# Tuning a helical minibinder against a bacterial cadherin domain-containing protein

The target is a cadherin domain-containing protein from a Xanthomonadales bacterium, and the sequence shown may be a single domain of it. Its binding site spans strands and loops and is largely polar, with histidines, amides and charged side chains.

Target sequence: MPTIQYQLSESKGGLQSNPESAVATQSNTTLEFTLVGSAATDYRITGYNSTDRKNQLGAPTISSDGITMTINDVNSQSETININVDVEHRKHSTKHQVDPQVQNMPPD

Starting binder, 92 residues long: SEELEELLELYEEYEASFRRKQRRYMRRLQYYNRQIMRYMRMMRRGPRLSPRQMRIFMMVMQNFEQLQQQFQQMEQHRQEARQQFQELFRQQ

The two are predicted to dock like this:
Amino acid sequence: MPTIQYQLSESKGGLQSNPESAVATQSNTTLEFTLVGSAATDYRITGYNSTDRKNQLGAPTISSDGITMTINDVNSQSETININVDVEHRKHSTKHQVDPQVQNMPPD
Amino acid sequence: SEELEELLELYEEYEASFRRKQRRYMRRLQYYNRQIMRYMRMMRRGPRLSPRQMRIFMMVMQNFEQLQQQFQQMEQHRQEARQQFQELFRQQ
């Protein structure tokens, strides 16, 4: 089962994702979002929303420590989906977002 | 105080992150707008769009609309975040 990994990190410019955009070429791809480095210490993942209009992204599975979230992407239709990952600062409870993208390009 | 300095740094990082996201969304919107303008010029100047061209144009229009809605939501979230930070600053 293919997995696309997005690393969520912080720097002087705030939270960012690496990669910012990825291409899914296989059916039933797992999208995995992981807080790394200081971001894992400072933040926890609380959920997501997206621009998916074709019911391709499933419910999130978030680890108990809030560091990892996985989403199933059936990738049955061509679609560019912006994924807005919600995170919360552990100390201040402020709400932040990181918005990576997946480009669904299903196999023929 | 150390807590105030930490909060100010977090706010500056939030604003920097927001400006980066805003620029990214504006570039995406500009891309779709250029495609829309190209198709509209084709329709004014020449023969009707092919069925394939029409399907692509409709998809571009939908993506542009979705991205505009997402941009508006992002701006709303910014205002809510600013209020949250203001309250935290008052508590210092």
């Amino acid at each position: 089962m293919p997995t696309i990994q997005y690393q969520l990190s912080e720097s002087k410019g705030g939270l960012q994702s690496n990669p910012e955009s990825a291409v899914a070429t296989q059916s039933n791809t797992t999208l995995e979002f992981t807080l790394v480095g200081s971001a894992a210490t400072d933040y926890r993942i609380t959920g997501y929303n997206s621009t998916d209009r074709k019911n391709q992204l499933g419910a999130p599975t978030i680890s108990s420590d809030g560091i990892t979230m996985t989403i199933n992407d059936v990738n049955s239709q061509s679609e560019t989906i912006n994924i807005n990952v919600d995170v919360e600062h552990r100390k201040h409870s402020t709400k932040h977002q990181v918005d990576p993208q997946v480009q669904n390009m299903p196999p023929d | 105080s150390e807590e105030l300095e930490e909060l100010l740094e977090l706010y500056e990082e939030y604003e920097a992150s927001f400006r980066r996201k805003q620029r990214r969304y504006m570039r995406r919107l500009q891309y779709y707008n250029r495609q829309i303008m190209r198709y509209m010029r084709m329709m004014r100047r020449g023969p009707r769009l092919s069925p394939r061209q029409m399907r692509i144009f409709m998809m571009v229009m939908q993506n542009f609309e979705q991205l505009q809605q997402q941009f508006q939501q992002m701006e709303q979230h910014r205002q809510e975040a600013r209020q949250q930070f203001q309250e935290l600053f008052r508590q210092q």

All structures and outcomes described here are computed predictions of the binding interface, not measurements. Each step mutates the parent, meaning the best binder so far, and is compared with it.

## Helix 1 and the far end of helix 2

Step 1. What happens when p.Ser17Phe, p.Arg20Ser and p.Lys21Gln in helix 1 join p.Phe85Leu in helix 2?

Prediction: The variant is predicted to bind far worse. In the parent, Ser17 and Arg20 hydrogen-bond to the backbone of target Gly13, and Ser17 also to that of target Leu15. Binder Lys21 rests against target Asp99, and binder Phe85 against target Thr94. Bulky phenylalanine may crowd the target's glycine loop, but no reliable complex emerges and no single mutation can be blamed.

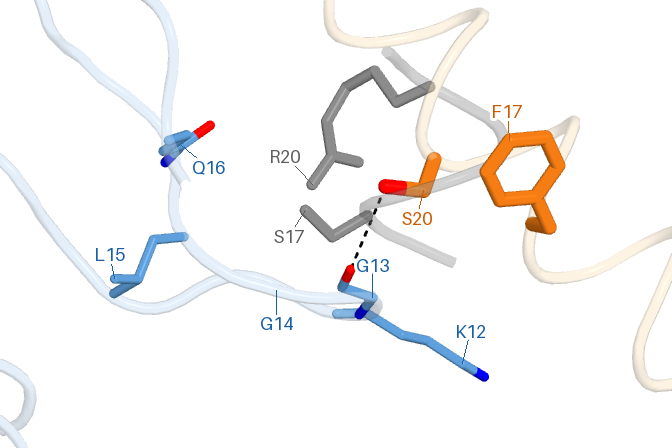
Binder p.Arg20Ser and p.Ser17Phe beside target Gly13 and Leu15, with old side chains gray, new ones orange and target residues blue. Here and below, any dashes link polar atoms that lie close in one sampled model; some don't hold up in repeat predictions, and the text doesn't count them.

Step 2. How does p.Tyr14Pro in helix 1 fare?

Prediction: It is predicted to impair binding severely. Binder Tyr14 lies against target His96. Proline removes that aromatic surface and cannot donate a helical backbone hydrogen bond; either could explain why the variant has no convincing placement.

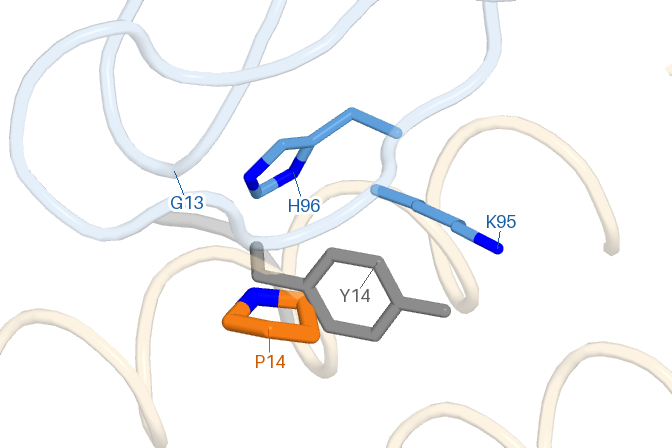
Binder p.Tyr14Pro with target Gly13, Lys95 and His96.

Step 3. What follows from p.Leu7Ile, p.Arg20Met and p.Arg24Lys in helix 1, plus p.Gln84Arg in helix 2?

Prediction: This combination is predicted to bind much worse, with no dependable bound arrangement. The parent's Leu7 touches target His92, its Arg20 bonds to the target's glycine loop, and its Arg24 forms a salt bridge with target Asp99. Binder Gln84 hydrogen-bonds to the backbone of target Ser93 and leans on neighboring Thr94. Methionine cannot reproduce arginine's hydrogen bonding, although any of these mutations may contribute.

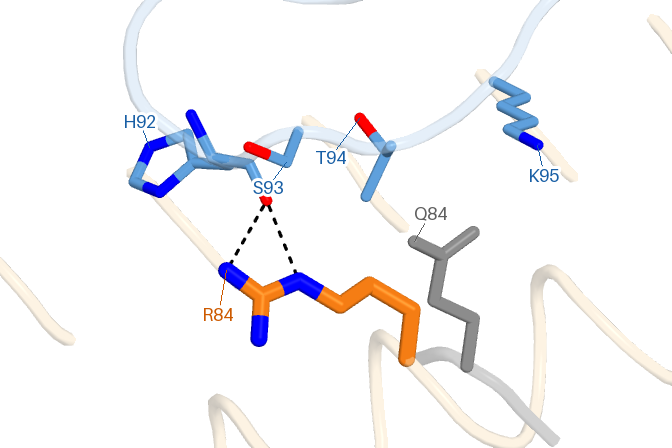
Binder p.Gln84Arg with target His92, Ser93, Thr94 and Lys95.

Step 4. Farther along helix 1, what does p.Tyr31Met do?

Prediction: It is predicted to improve binding, and the variant becomes the parent. Neither tyrosine nor methionine makes lasting contact with the target here, so the contacts do not explain the gain.

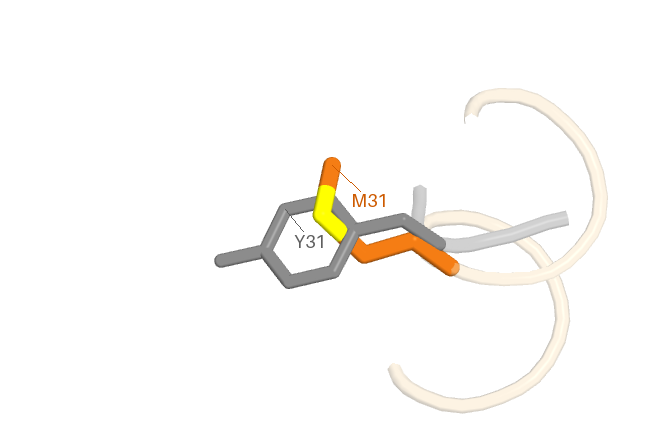
Binder p.Tyr31Met, with no target residue near enough to draw.

## The start of helix 1

Step 5. What is the effect of p.Glu6Ser?

Prediction: The mutant is predicted to bind far worse and cannot be placed reliably. Binder Glu6 forms a salt bridge with Lys91 in a target loop. Serine, short and neutral, probably lacks the reach and charge to replace it.

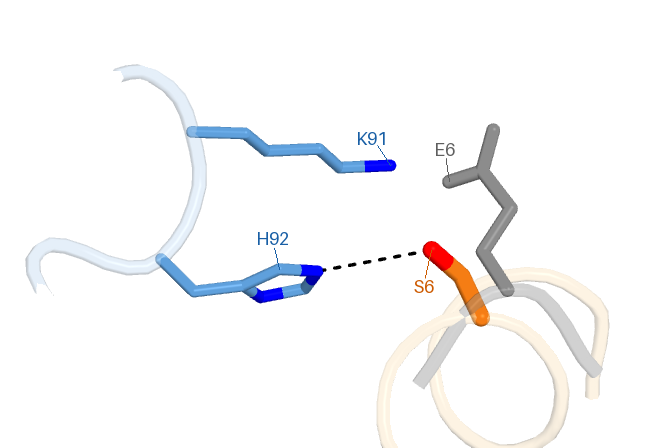
Binder p.Glu6Ser with target Lys91 and His92.

Step 6. And p.Glu6Thr at the same position?

Prediction: This too is predicted to impair binding greatly, leaving the complex uncertain. Threonine offers target Lys91 no negative charge either. Together these steps suggest that the salt bridge matters, though both replacements also favor helices less than glutamate does.

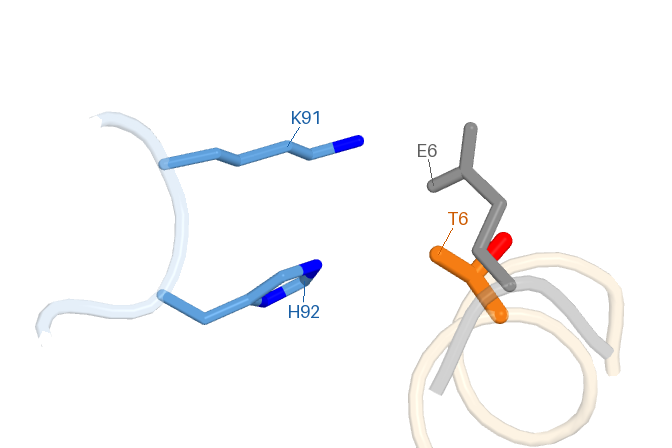
Binder p.Glu6Thr with target Lys91 and His92.

## Across both helices

Step 7. How does the binder respond to p.Glu13Lys and p.Tyr25Phe in helix 1, with p.Gln66Arg and p.Phe85Ile in helix 2?

Prediction: It is predicted to bind much worse. The parent's Glu13 lies against target Lys12, and its Gln66 hydrogen-bonds to target Arg53, so the new positive charges may be repelled. Binder Tyr25, which grazes target Asp99, loses its hydroxyl, and binder position 85 loses the ring beside target Thr94. The modelled complex is unreliable, and these effects cannot be separated.

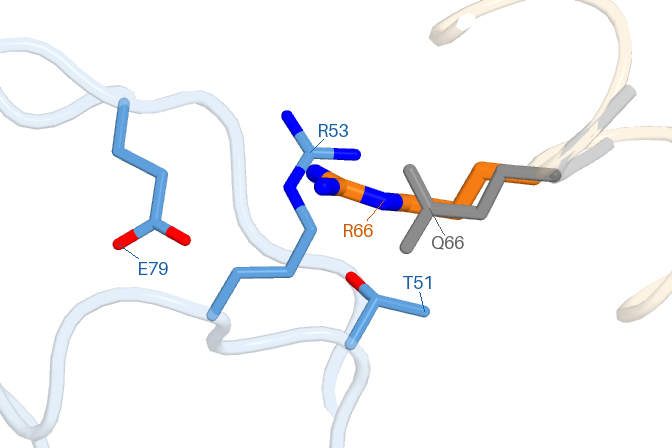
Binder p.Gln66Arg, overlaid on the parent's pose, with target Thr51, Arg53 and Glu79.

Step 8. What comes of p.Lys21Pro in helix 1?

Prediction: Proline is predicted to impair binding drastically, and no trustworthy complex results. Binder Lys21 sits against target Asp99, but distortion of the helix carrying the neighboring contacts is plausibly the greater cost.

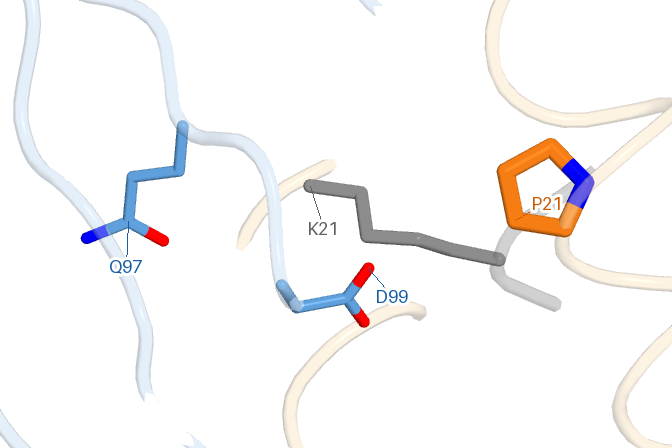
Binder p.Lys21Pro with target Gln97 and Asp99.

Step 9. What about p.Leu10Glu and p.Glu13Gly in helix 1, alongside p.Gln66Gly and p.Gln73His in helix 2?

Prediction: The variant is predicted to bind better, and all four mutations pass into the parent. Leucine at binder position 10 simply rests against target His89, His92 and His96. Glutamate keeps touching target His89 and His96 while hydrogen-bonding to target His92, Thr94 and His96, a plausible match for this donor-rich patch.

Binder Gly13 gives up most contact with target Lys12 but removes a negative charge near the target's own Glu10. Binder Gly66 loses the bond to target Arg53, while binder His73, like the glutamine before it, has no consistent partner. Elsewhere, binder Lys21 gains a hydrogen bond to target Gln97. The credit belongs to the set as a whole.

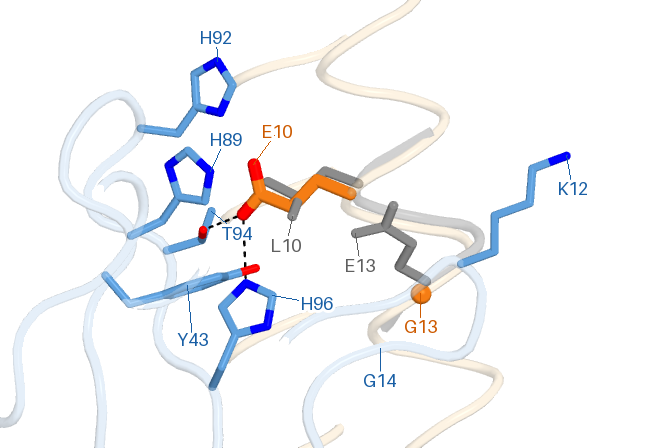
Binder p.Leu10Glu and p.Glu13Gly with target Lys12, His89, His92, Thr94 and His96.

Step 10. What does p.Gln70Asn do in helix 2?

Prediction: Predicted binding is about the same, so the parent stays. The shorter amide remains against target Thr51 and shifts its hydrogen bond from target Asn49 to Asn84, apparently an even trade. Binder His77 also settles against target His96.

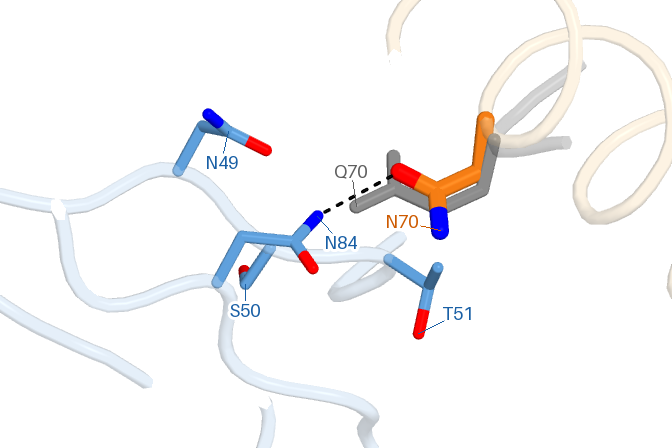
Binder p.Gln70Asn with target Asn49, Thr51 and Asn84.

Step 11. Back in helix 1, how does p.Tyr14Gln compare?

Prediction: It is predicted to bind worse. Glutamine still touches target His96 and adds hydrogen bonds to it and to the backbone of target Lys95. However, binder Ser17 loses its bond to the backbone of target Leu15. The aromatic ring may seat the helix in a way that extra polar contacts cannot.

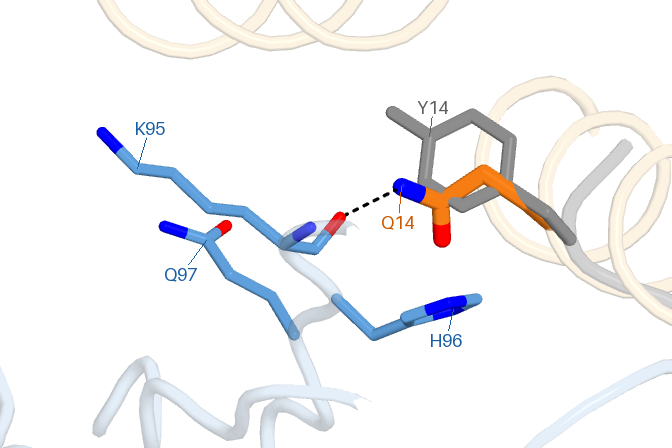
Binder p.Tyr14Gln with target Lys95, His96 and Gln97.

Step 12. What happens with p.Lys21Gln alone?

Prediction: The variant is predicted to bind about as well as the parent, which is kept. Glutamine preserves lysine's hydrogen bond to target Asn84 and contact with target Asp99, but drops the bond to target Gln97. Positive charge seems dispensable here, suggesting that this mutation alone does not account for step 1.

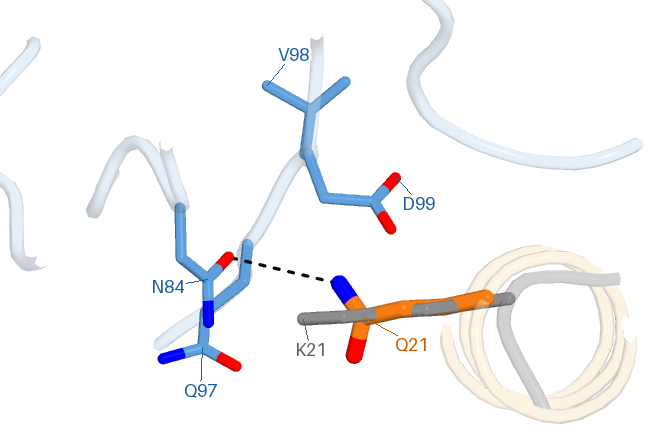
Binder p.Lys21Gln with target Asn84, Gln97 and Asp99.

Step 13. What results from p.Glu10Leu, p.Glu12Arg and p.Tyr25Ser in helix 1, with p.Glu65Pro in helix 2?

Prediction: Together they are predicted to impair binding severely, with no credible bound structure. Leucine cannot keep binder Glu10's hydrogen bonds to the target's histidine patch, and serine removes the ring lying against target Asn82. Binder Glu12 and Glu65 have no regular target partners, but proline may disrupt helix 2. Earlier parents tolerate Leu10, so its return is unlikely to be the whole explanation.

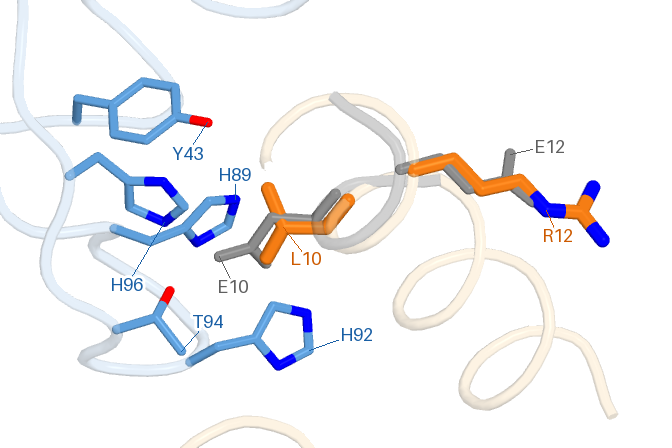
Binder p.Glu10Leu and p.Glu12Arg with target His89, His92, Thr94 and His96.

## The central stretch of the interface

Step 14. How does p.Gln69Glu in helix 2 turn out?

Prediction: Binding is predicted to be essentially unchanged, and the parent stands. Neither side chain engages the target steadily in this comparison, which may be why the added charge matters little. Binder His77 meets target His96, again without evident benefit.

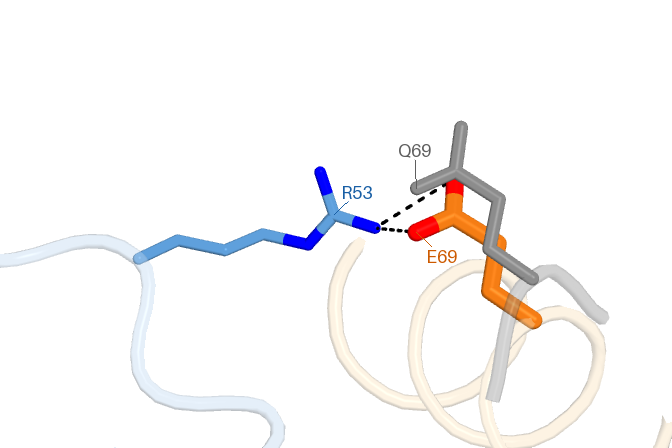
Binder p.Gln69Glu with target Arg53.

Step 15. What is the outcome of p.Lys21Thr in helix 1?

Prediction: It is predicted to bind much like the parent and is not carried forward. Threonine stays against target Asp99 but loses lysine's hydrogen bonds to target Asn84 and Gln97. Gains elsewhere may compensate: binder Arg24 bonds to the backbone of target Asp99, and binder His77 touches target His96.

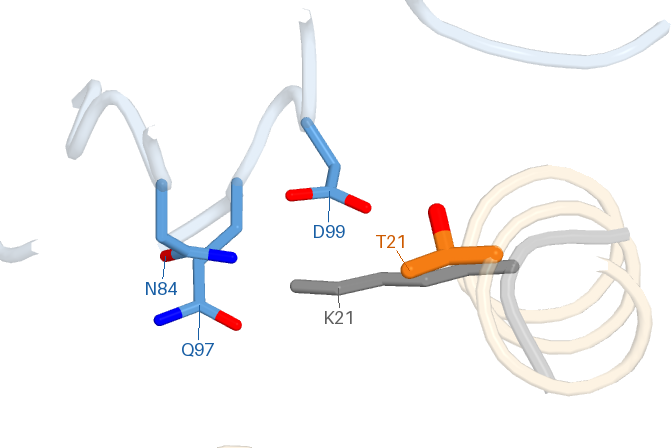
Binder p.Lys21Thr with target Asn84, Gln97 and Asp99.

Step 16. What does p.Leu67Glu do in helix 2?

Prediction: This mutation is predicted to improve binding and is kept. Leucine only brushes Asn82 on a target strand, whereas glutamate hydrogen-bonds to it, probably a better match for an amide. Binder Arg24 gains a salt bridge with target Glu20, and binder Gln70 comes against target Asn82. Binder Lys21 shifts its bond with target Gln97 to that residue's backbone, while binder Leu88 loses contact with target His92. These wider adjustments may contribute.

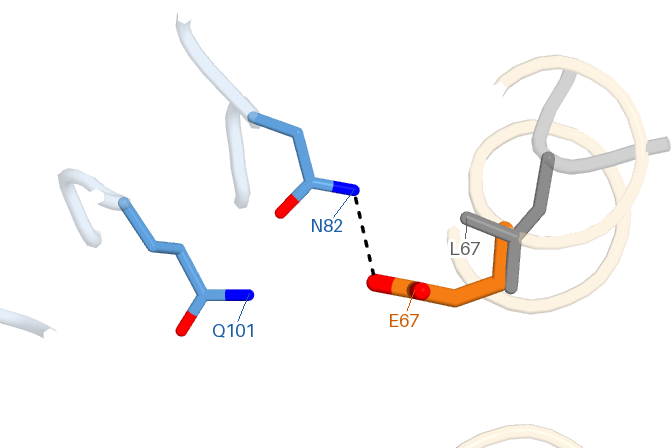
Binder p.Leu67Glu with target Asn82 and Gln101.

## The whole interface

The best design is the one from step 16, predicted to bind far better than the start, with a confidently modelled interface. It carries p.Leu10Glu, p.Glu13Gly, p.Tyr31Met, p.Gln66Gly, p.Leu67Glu and p.Gln73His.

Final binder: SEELEELLEEYEGYEASFRRKQRRYMRRLQMYNRQIMRYMRMMRRGPRLSPRQMRIFMMVMQNFEGEQQQFQHMEQHRQEARQQFQELFRQQ

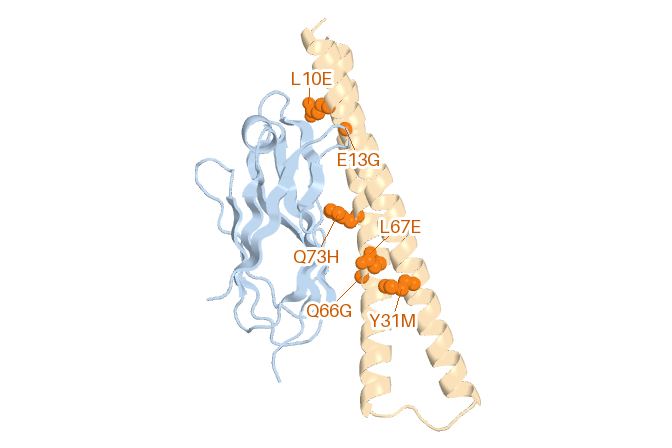
The final complex, with the target pale blue, the binder pale orange and side chains that differ from the start as orange spheres.

On helix 1, the predictions favor glutamate at position 6 for target Lys91 and aromatic tyrosine at 14 for target His96. Glutamate at binder position 10 appears to suit the histidine patch, though it is never tested alone. With the same caveat, they favor keeping small, polar Ser17 and hydrogen-bonding Arg20 beside the target's glycine loop, and positive Arg24 near target Glu20 and Asp99. Binder position 21 accepts lysine, glutamine or threonine, while methionine is favored at 31 for reasons the contacts leave open.

On helix 2, they favor a hydrogen-bonding glutamate at 67 for target Asn82 and accept either amide at 70. In the final model, binder Glu65 and Gln69 engage target Arg53, binder His73 and His77 meet target Gln97, and binder Gln84 and Phe85 cover target Thr94.

The predictions disfavor proline within the contacting helices, short neutral residues at binder position 6 and, more tentatively, positive charges facing target Lys12 and Arg53. They favor new hydrogen bonds that leave the existing backbone contacts around the glycine loop intact.